User: The target is the Cupin type-2 domain-containing protein from Cutaneotrichosporon oleaginosum.

Target sequence: MAVTPSAARYITGHDASGKSVFLYEGAIPTFTAGLDAVTQHGLPWSAADPPDLADNTDTQLTTTTQIHTGAGSTARFLVVPPGNTAVMHRTATLDYIIIQKGEIVLELDDGSERVCREGDLVVQRGTNHAWHNRSDKPCQFYAIILTAPLPKINGKQLEASHA

Starting minibinder: GGFRSYWELVDIYVHILLLFEAYRKAEGEDREELKERIISLMQQLDDEEMERLEAVFEFNFDDEDDIEMFMELVEARKRQ

A model of the two together, with the target as the first chain:
Amino acid sequence: MAVTPSAARYITGHDASGKSVFLYEGAIPTFTAGLDAVTQHGLPWSAADPPDLADNTDTQLTTTTQIHTGAGSTARFLVVPPGNTAVMHRTATLDYIIIQKGEIVLELDDGSERVCREGDLVVQRGTNHAWHNRSDKPCQFYAIILTAPLPKINGKQLEASHA
Amino acid sequence: GGFRSYWELVDIYVHILLLFEAYRKAEGEDREELKERIISLMQQLDDEEMERLEAVFEFNFDDEDDIEMFMELVEARKRQ
């Protein structure tokens, strides 16, 4: 059905005198992208590491964005429709995920699964995982993604992957 | 993609889609600059990633003129 309700962003910053102000606000546009070709993605903000809090440049991915940001952090908004094609993957990131609406199943590569529901917090620590929306409604969530090196465990360097 | 992070691939796809939206409306020197940027991003993708991009494109743009214009860019990528 309708994958309509997006979220809005409010981005603060500083004017020339150092006063706190609102810089950018409004709906977060989303685009169908990703490994399954049906998940929608919005990227309302990106920051360097360390962030430059004096830099008021709008980093949201829009139709006019000219720069793809590299290492650091991103604030992302995702919409996963019912019956998505789950793709097992690992990223070299620490992810803070908040389920905004609906529910979604998180599968790890040990075969375990958990249903994550509206309001739940998920912290992905570079783990190999897949998302399954087995419900009949879209799942919407925020993901705050921090670039991080993957660990070496018992002599094995874990690697990023995706199908 | 075995070498590229998931997020990098998503960002490349979204950038291409954003640039295409601007490209379809642009004229003259601006249009040529946007074309060059799109092809440059496409060159970063392997054949499998490009095939997937075509599916992604069709979810975002279903107008026959847009699809034809996009496929011209895909052909231009191959010549470089």
């Amino acid at each position: 059905m309708a994958v309509t309700p997006s979220a809005a962003r409010y981005i603060t910053g500083h004017d020339a005198s150092g006063k706190s102000v609102f810089l950018y606000e409004g709906a977060i546009p989303t685009f169908t992208a990703g490994l399954d070709a049906v998940t929608q993605h919005g990227l309302p903000w990106s920051a360097a590491d360390p962030p430059d809090l004096a830099d008021n440049t709008d980093t949201q991915l829009t139709t006019t964005t000219q720069i793809h940001t590299g290492a650091g952090s991103t604030a992302r908004f995702l919409v996963v429709p019912p019956g998505n094609t789950a793709v097992m993957h690992r990223t070299a990131t620490l992810d803070y995920i908040i389920i905004q609406k609906g529910e979604i199943v998180l599968e790890l590569d040990d075969g375990s699964e958990r249903v994550c529901r509206e309001g739940d917090l998920v912290v992905q620590r570079g783990t190999n995982h897949a998302w399954h929306n087995r419900s009949d409604k879209p799942c919407q969530f925020y993901a705050i993604i921090l670039t991080a090196p993957l660990p070496k465990i018992n002599g094995k360097q874990l690697e990023a992957s995706h199908a | 993609g075995g070498f590229r992070s998931y997020w990098e691939l998503v960002d490349i796809y979204v950038h291409i889609l954003l640039l295409f939206e601007a490209y379809r409306k642009a004229e003259g020197e601006d249009r040529e600059e946007l074309k060059e940027r799109i092809i440059s991003l496409m060159q970063q993708l392997d054949d499998e990633e490009m095939e997937r991009l075509e599916a992604v494109f069709e979810f975002n743009f279903d107008d026959e003129d847009d699809i034809e214009m996009f496929m011209e860019l895909v052909e231009a990528r191959k010549r470089q």

Expert: All structures and binding effects here are computed predictions, not laboratory measurements.

User: The first trial is His15→Gln/Asn60→Thr in the binder. His15 rests against target Leu61, and Asn60 hydrogen-bonds to the backbone of target Thr32. Does this give better predicted affinity?

Expert: No, about equal predicted affinity, so the starting design remains the template for further substitutions. Gln15 hydrogen-bonds to the target backbone at Thr62 and Thr65, while Thr60 loses its predecessor's bond. Gain and loss may cancel.

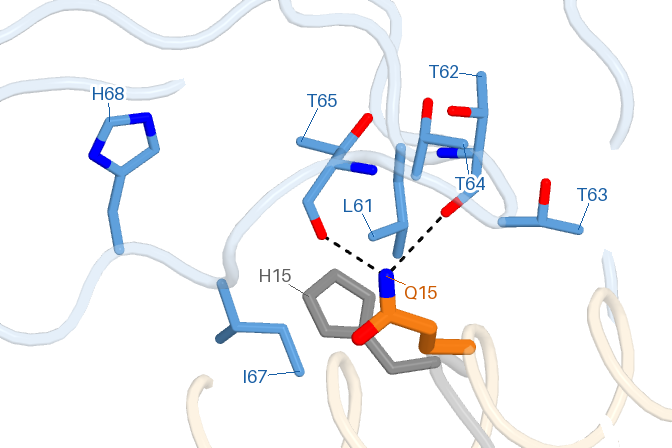
His15→Gln near target Leu61, Thr62 and Thr65, with the old side chain gray, the new one orange and target residues blue. Each close-up shows one of several predicted models, with close polar atoms joined by dashes; a bond that most other predictions lack is treated as absent in the text.

User: Binder Phe3 has no stable contact, Val14 touches target Phe31 and Leu61, and His15 shares that leucine. Could Phe3→Lys/Val14→Thr/His15→Arg give a tighter hold?

Expert: Yes, a tighter hold is predicted, and this becomes the template. Lys3 stays free, Thr14 keeps valine's partners, and Arg15 hydrogen-bonds to the target backbone at Thr62, Thr63 and Thr65. Binder Trp7, Leu9 and Asp11 also gain contacts, so the first helix may sit better, though no single substitution can be credited.

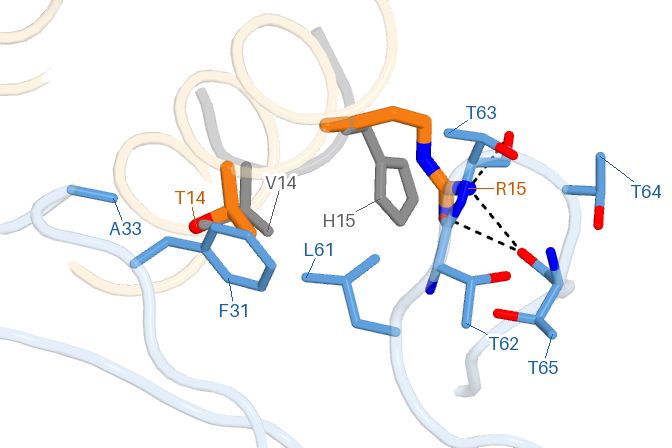
His15→Arg and Val14→Thr beside target Phe31 and Leu61 through Thr65.

User: Binder Ala22 lacks a steady partner, Arg37 bonds to target Thr63's backbone, and Val56 meets target Ala37. Would Ala22→Arg/Arg37→Gln/Val56→Leu tighten or loosen the grip?

Expert: Loosen it, the predictions say. Arg22 hydrogen-bonds to target Thr63, and Leu56 covers target Thr32, Ala33 and Ala37, but Gln37 only grazes Thr63. Losing Arg37's backbone bond may outweigh the additions.

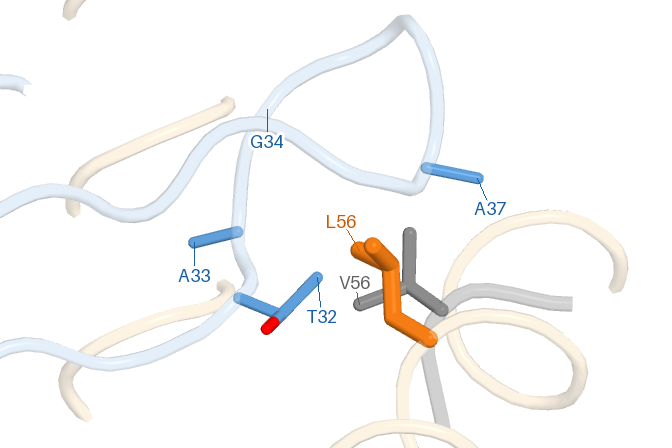
Val56→Leu near target Thr32, Ala33 and Ala37.

User: Binder Tyr6 lies against target Leu35 and His89, and Trp7 against target His41, Arg76, Leu78, Thr91 and Ile145. Verdict on Tyr6→Arg/Trp7→Tyr?

Expert: Strongly detrimental to predicted binding. The variant cannot be placed reliably, so its contacts are unknown. The original aromatic pair plausibly anchors the first helix.

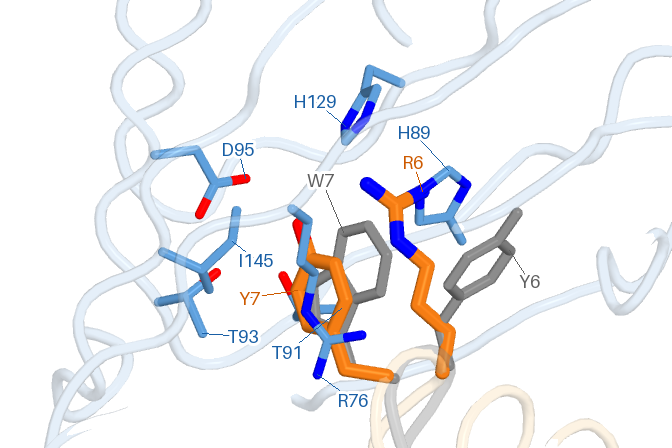
Tyr6→Arg/Trp7→Tyr overlaid on the template's pose, near target Arg76, His89 and Ile145.

User: Binder Val10 touches target Leu35 and His41, Leu17 touches target Ala33, and Phe59 touches target Met1, Thr32 and Val38. What verdict would you give Val10→Ile/Leu17→Met/Phe59→Lys?

Expert: Favourable; predicted binding goes up, making this the template. Ile10 meets target Ala33 and His41, Met17 reaches target Phe31, and Lys59 retains target Thr32. The larger isoleucine and flexible methionine may fit this surface better, but their effects are not separated.

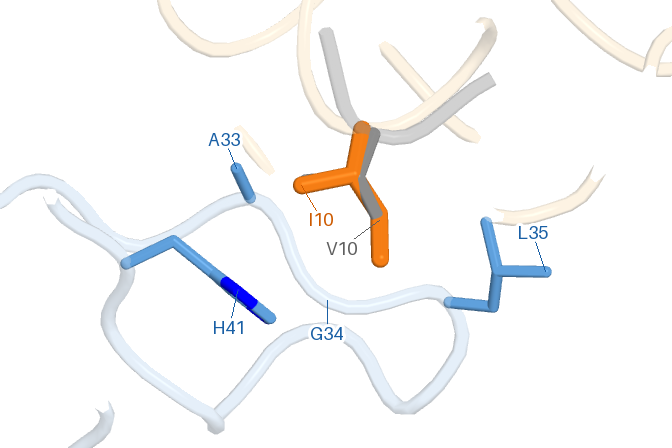
Val10→Ile among target Ala33, Leu35 and His41.

User: Binder Tyr6 now contacts target Leu35, His89, Thr91 and His162. Asp11 forms a salt bridge with target Arg76, and Lys59 touches target Thr32. Does Tyr6→Gly/Asp11→Val/Lys59→Arg improve on the template's affinity?

Expert: No, far poorer predicted affinity, with no dependable binding position. Glycine removes the ring and valine cannot form the salt bridge; either loss could be responsible.

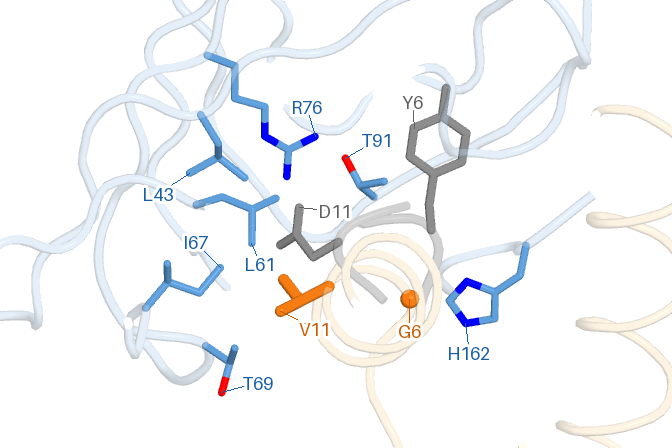
Asp11→Val and Tyr6→Gly with target Arg76, Thr91 and His162.

User: Val56, in the binder's third helix, touches target Thr32 and Ala37. Could Val56→Leu alone give a tighter hold?

Expert: Yes, the modelled hold is tighter, and Leu56 joins the template. It keeps both partners and adds target Ala33, probably filling space along that loop. This suggests the earlier setback involving Leu56 comes from its companion substitutions, although the template also differs.

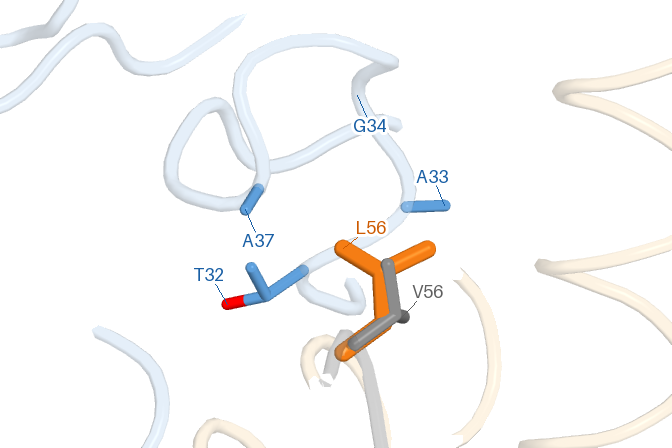
Val56→Leu beside target Thr32, Ala33, Gly34 and Ala37.

User: Binder Tyr6 hydrogen-bonds to target His89, Asp11 pairs with target Arg76, and Thr14 touches target Leu61. Would Tyr6→Leu/Asp11→Gln/Thr14→Ser tighten or loosen the grip?

Expert: Loosen it greatly in the prediction, leaving no trustworthy arrangement to inspect. Leucine may be a poor stand-in for the ring, or neutral glutamine for the charge.

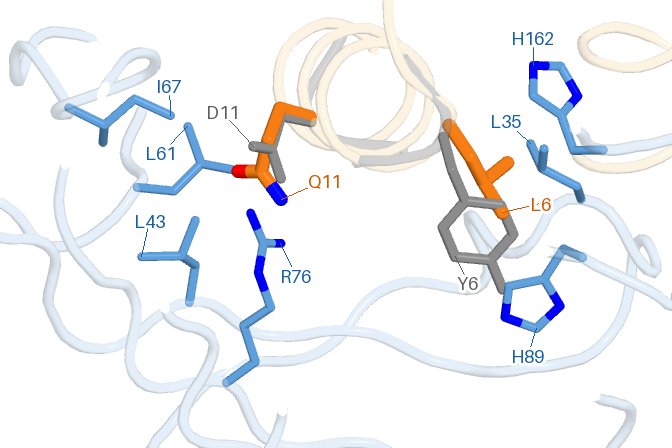
Tyr6→Leu and Asp11→Gln superimposed on the template's pose, near target Leu35, Arg76 and His89.

User: Binder Arg4 and Phe61 only brush target His162 and Phe31, respectively, while Arg15 bonds to the target backbone at Thr62 and Thr65. Verdict on Arg4→Tyr/Arg15→Ser/Phe61→Trp?

Expert: Neutral for predicted binding, so the template stays. Tyr4 finds no lasting partner and Ser15 loses the backbone bonds, while Trp61 settles against target Phe31. Either new packing compensates, or those bonds contribute less than their appearance suggests.

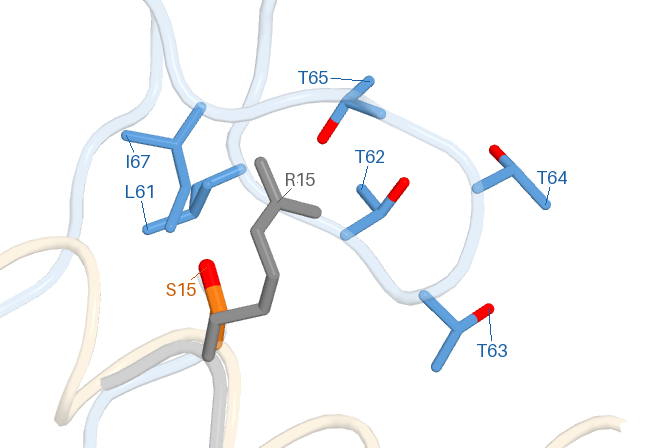
Arg15→Ser near target Leu61, Thr62, Thr65 and Ile67.

User: Binder Arg4 and Ser5 skim target His162, and Leu56 sits against target Thr32, Ala33 and Ala37. What verdict would you give Arg4→Ser/Ser5→Val/Leu56→Phe?

Expert: Very unfavourable; predicted binding drops sharply, and the binder's placement is uncertain. Phenylalanine may crowd the target loop, or losing Ser5 may unsettle the start of the first helix, but no contacts are available to decide.

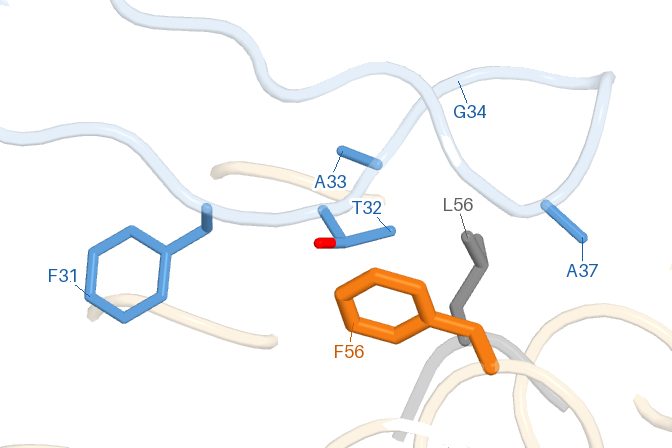
Leu56→Phe laid onto the template's pose, beside target Thr32, Ala33 and Ala37.

User: Binder Ile10 contacts target Leu35 and His41, Met17 contacts target Phe31, and Leu56 lines the loop around target Ala33. Does Ile10→Met/Met17→Arg/Leu56→Val give better affinity than the template has?

Expert: No, poorer predicted affinity. Met10 trades target Leu35 for Ala33 and Gly34, Arg17 adds a bond to target Thr32's backbone, and Val56 loses target Ala33. Undoing the helpful leucine probably contributes, though the other substitutions may too.

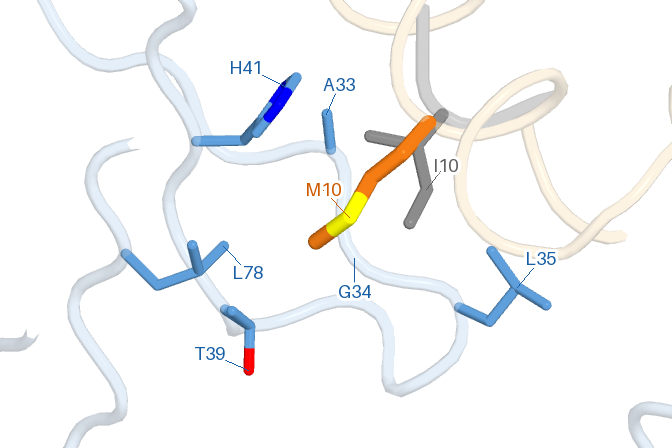
Ile10→Met among target Ala33, Gly34, Leu35 and His41.

User: Binder Arg4 hardly reaches target His162, and Ile16 has no consistent target contact. Could Arg4→Lys/Ile16→Thr give a tighter hold?

Expert: Yes, a tighter hold is predicted, and both enter the template. Lys4's backbone hydrogen-bonds to target His162, while Thr16 stays off the interface. Binder Glu8, Thr14 and Arg15 gain target His68, His41 and Leu43, respectively, as some other contacts lapse. The helix may settle differently, but neither new side chain directly explains the gain.

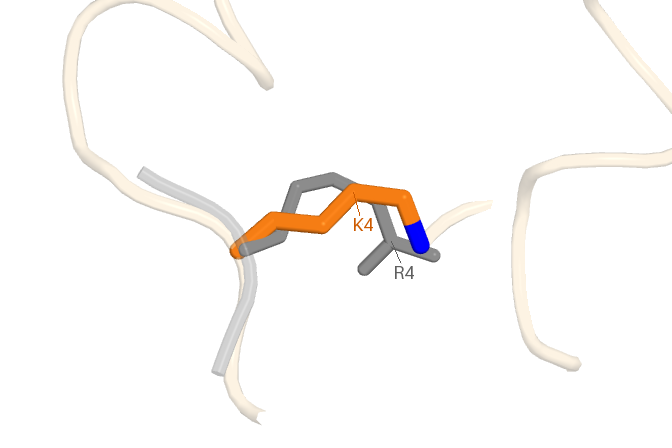
Arg4→Lys, with no target residue near enough to draw.

User: Binder Tyr6 nestles by target Leu35 and His89, Glu8 touches target His68, and Arg15 hydrogen-bonds to target Ser46, Thr59, Thr62 and Thr64. Would Tyr6→Leu/Glu8→Asn/Arg15→Asp tighten or loosen the grip?

Expert: Loosen it severely, by prediction, and no convincing bound position emerges. The ring is lost again, and a negative aspartate probably suits the target's backbone oxygens poorly.

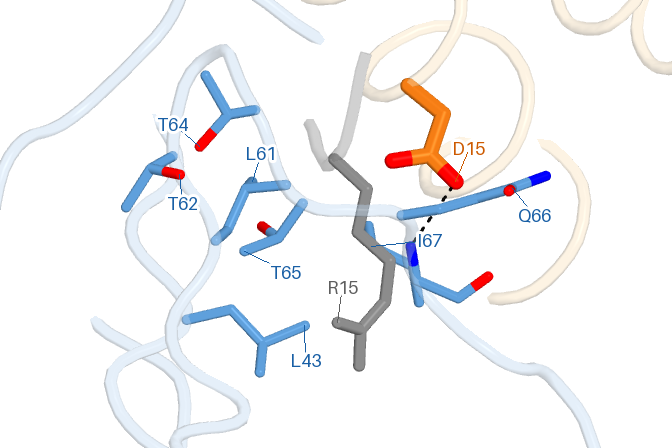
Arg15→Asp near target Leu43, Thr62 and Thr64.

User: Binder Glu21 makes only glancing contact with target Phe31. Verdict on Glu21→Asp?

Expert: Neutral in the predictions, leaving the template unchanged. Asp21 rests against that ring, but an acidic side chain probably gains little from a hydrophobic neighbour.

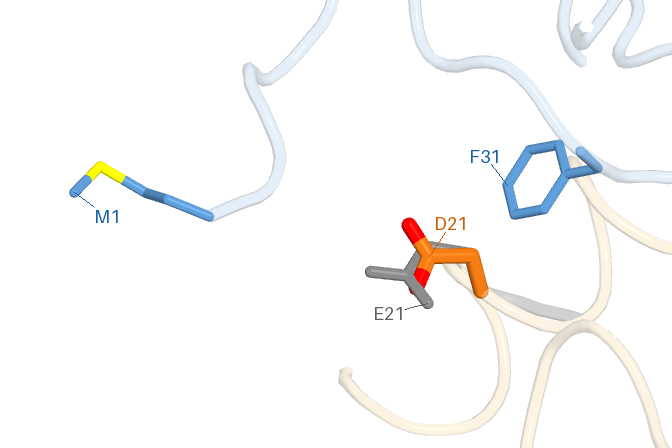
Glu21→Asp with target Met1 and Phe31.

User: Binder Tyr6 contacts target Leu35, His89, Thr91 and His162, while Asn60 touches target Phe31 and bonds to target Thr32's backbone. What verdict would you give Tyr6→Glu/Asn60→Ile?

Expert: Very unfavourable; predicted binding falls steeply and the binder shifts. Glu6 hydrogen-bonds to target His162 but loses His89, and Ile60 touches only target Ala37. Losing the aromatic packing, the backbone bond or both is the likely cause.

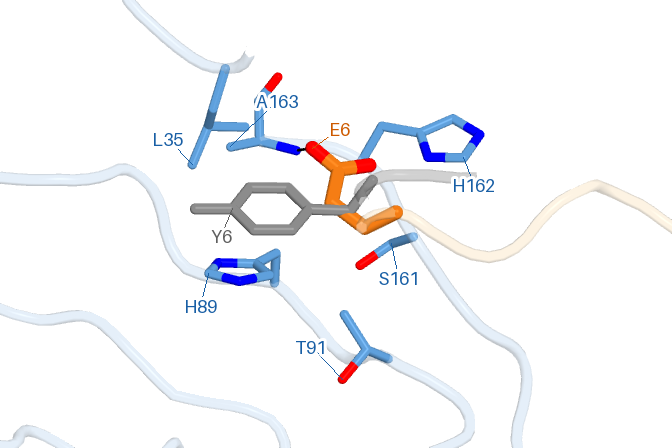
Tyr6→Glu among target Leu35, His89, Thr91 and His162.

User: Which design comes out best?

Expert: The template carrying Phe3→Lys/Arg4→Lys/Val10→Ile/Val14→Thr/His15→Arg/Ile16→Thr/Leu17→Met/Val56→Leu/Phe59→Lys. It is predicted to bind far better than the start, with a confidently modelled interface.

Final sequence: GGKKSYWELIDIYTRTMLLFEAYRKAEGEDREELKERIISLMQQLDDEEMERLEALFEKNFDDEDDIEMFMELVEARKRQ

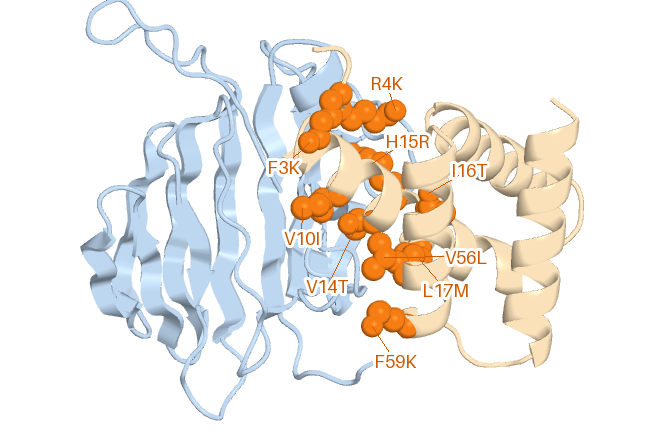
The whole final complex, with the target pale blue, the binder pale orange and side chains that differ from the start as orange spheres.

User: What does this target want from a binder?

Expert: In the binder's first helix, the predictions favour aromatic Tyr6 against target Leu35 and His89, bulky Trp7 against target Arg76, Thr91 and Ile145, and acidic Asp11 paired with target Arg76. Every variant replacing any of these fares far worse, although none is changed alone. Hydrophobic Ile10 by target His41 and Met17 by target Phe31 accompany a gain. So does Arg15, which donates hydrogen bonds to the loop around target Thr62, though serine is tolerated there in one combination.

In the third helix, the clearest preference is leucine over valine at binder position 56, against target Thr32, Ala33 and Ala37, with polar Asn60 bonding to the target backbone nearby. The predictions argue against stripping the aromatic pair or the salt bridge and, more tentatively, against aspartate at binder position 15, phenylalanine at 56 or giving up Arg37.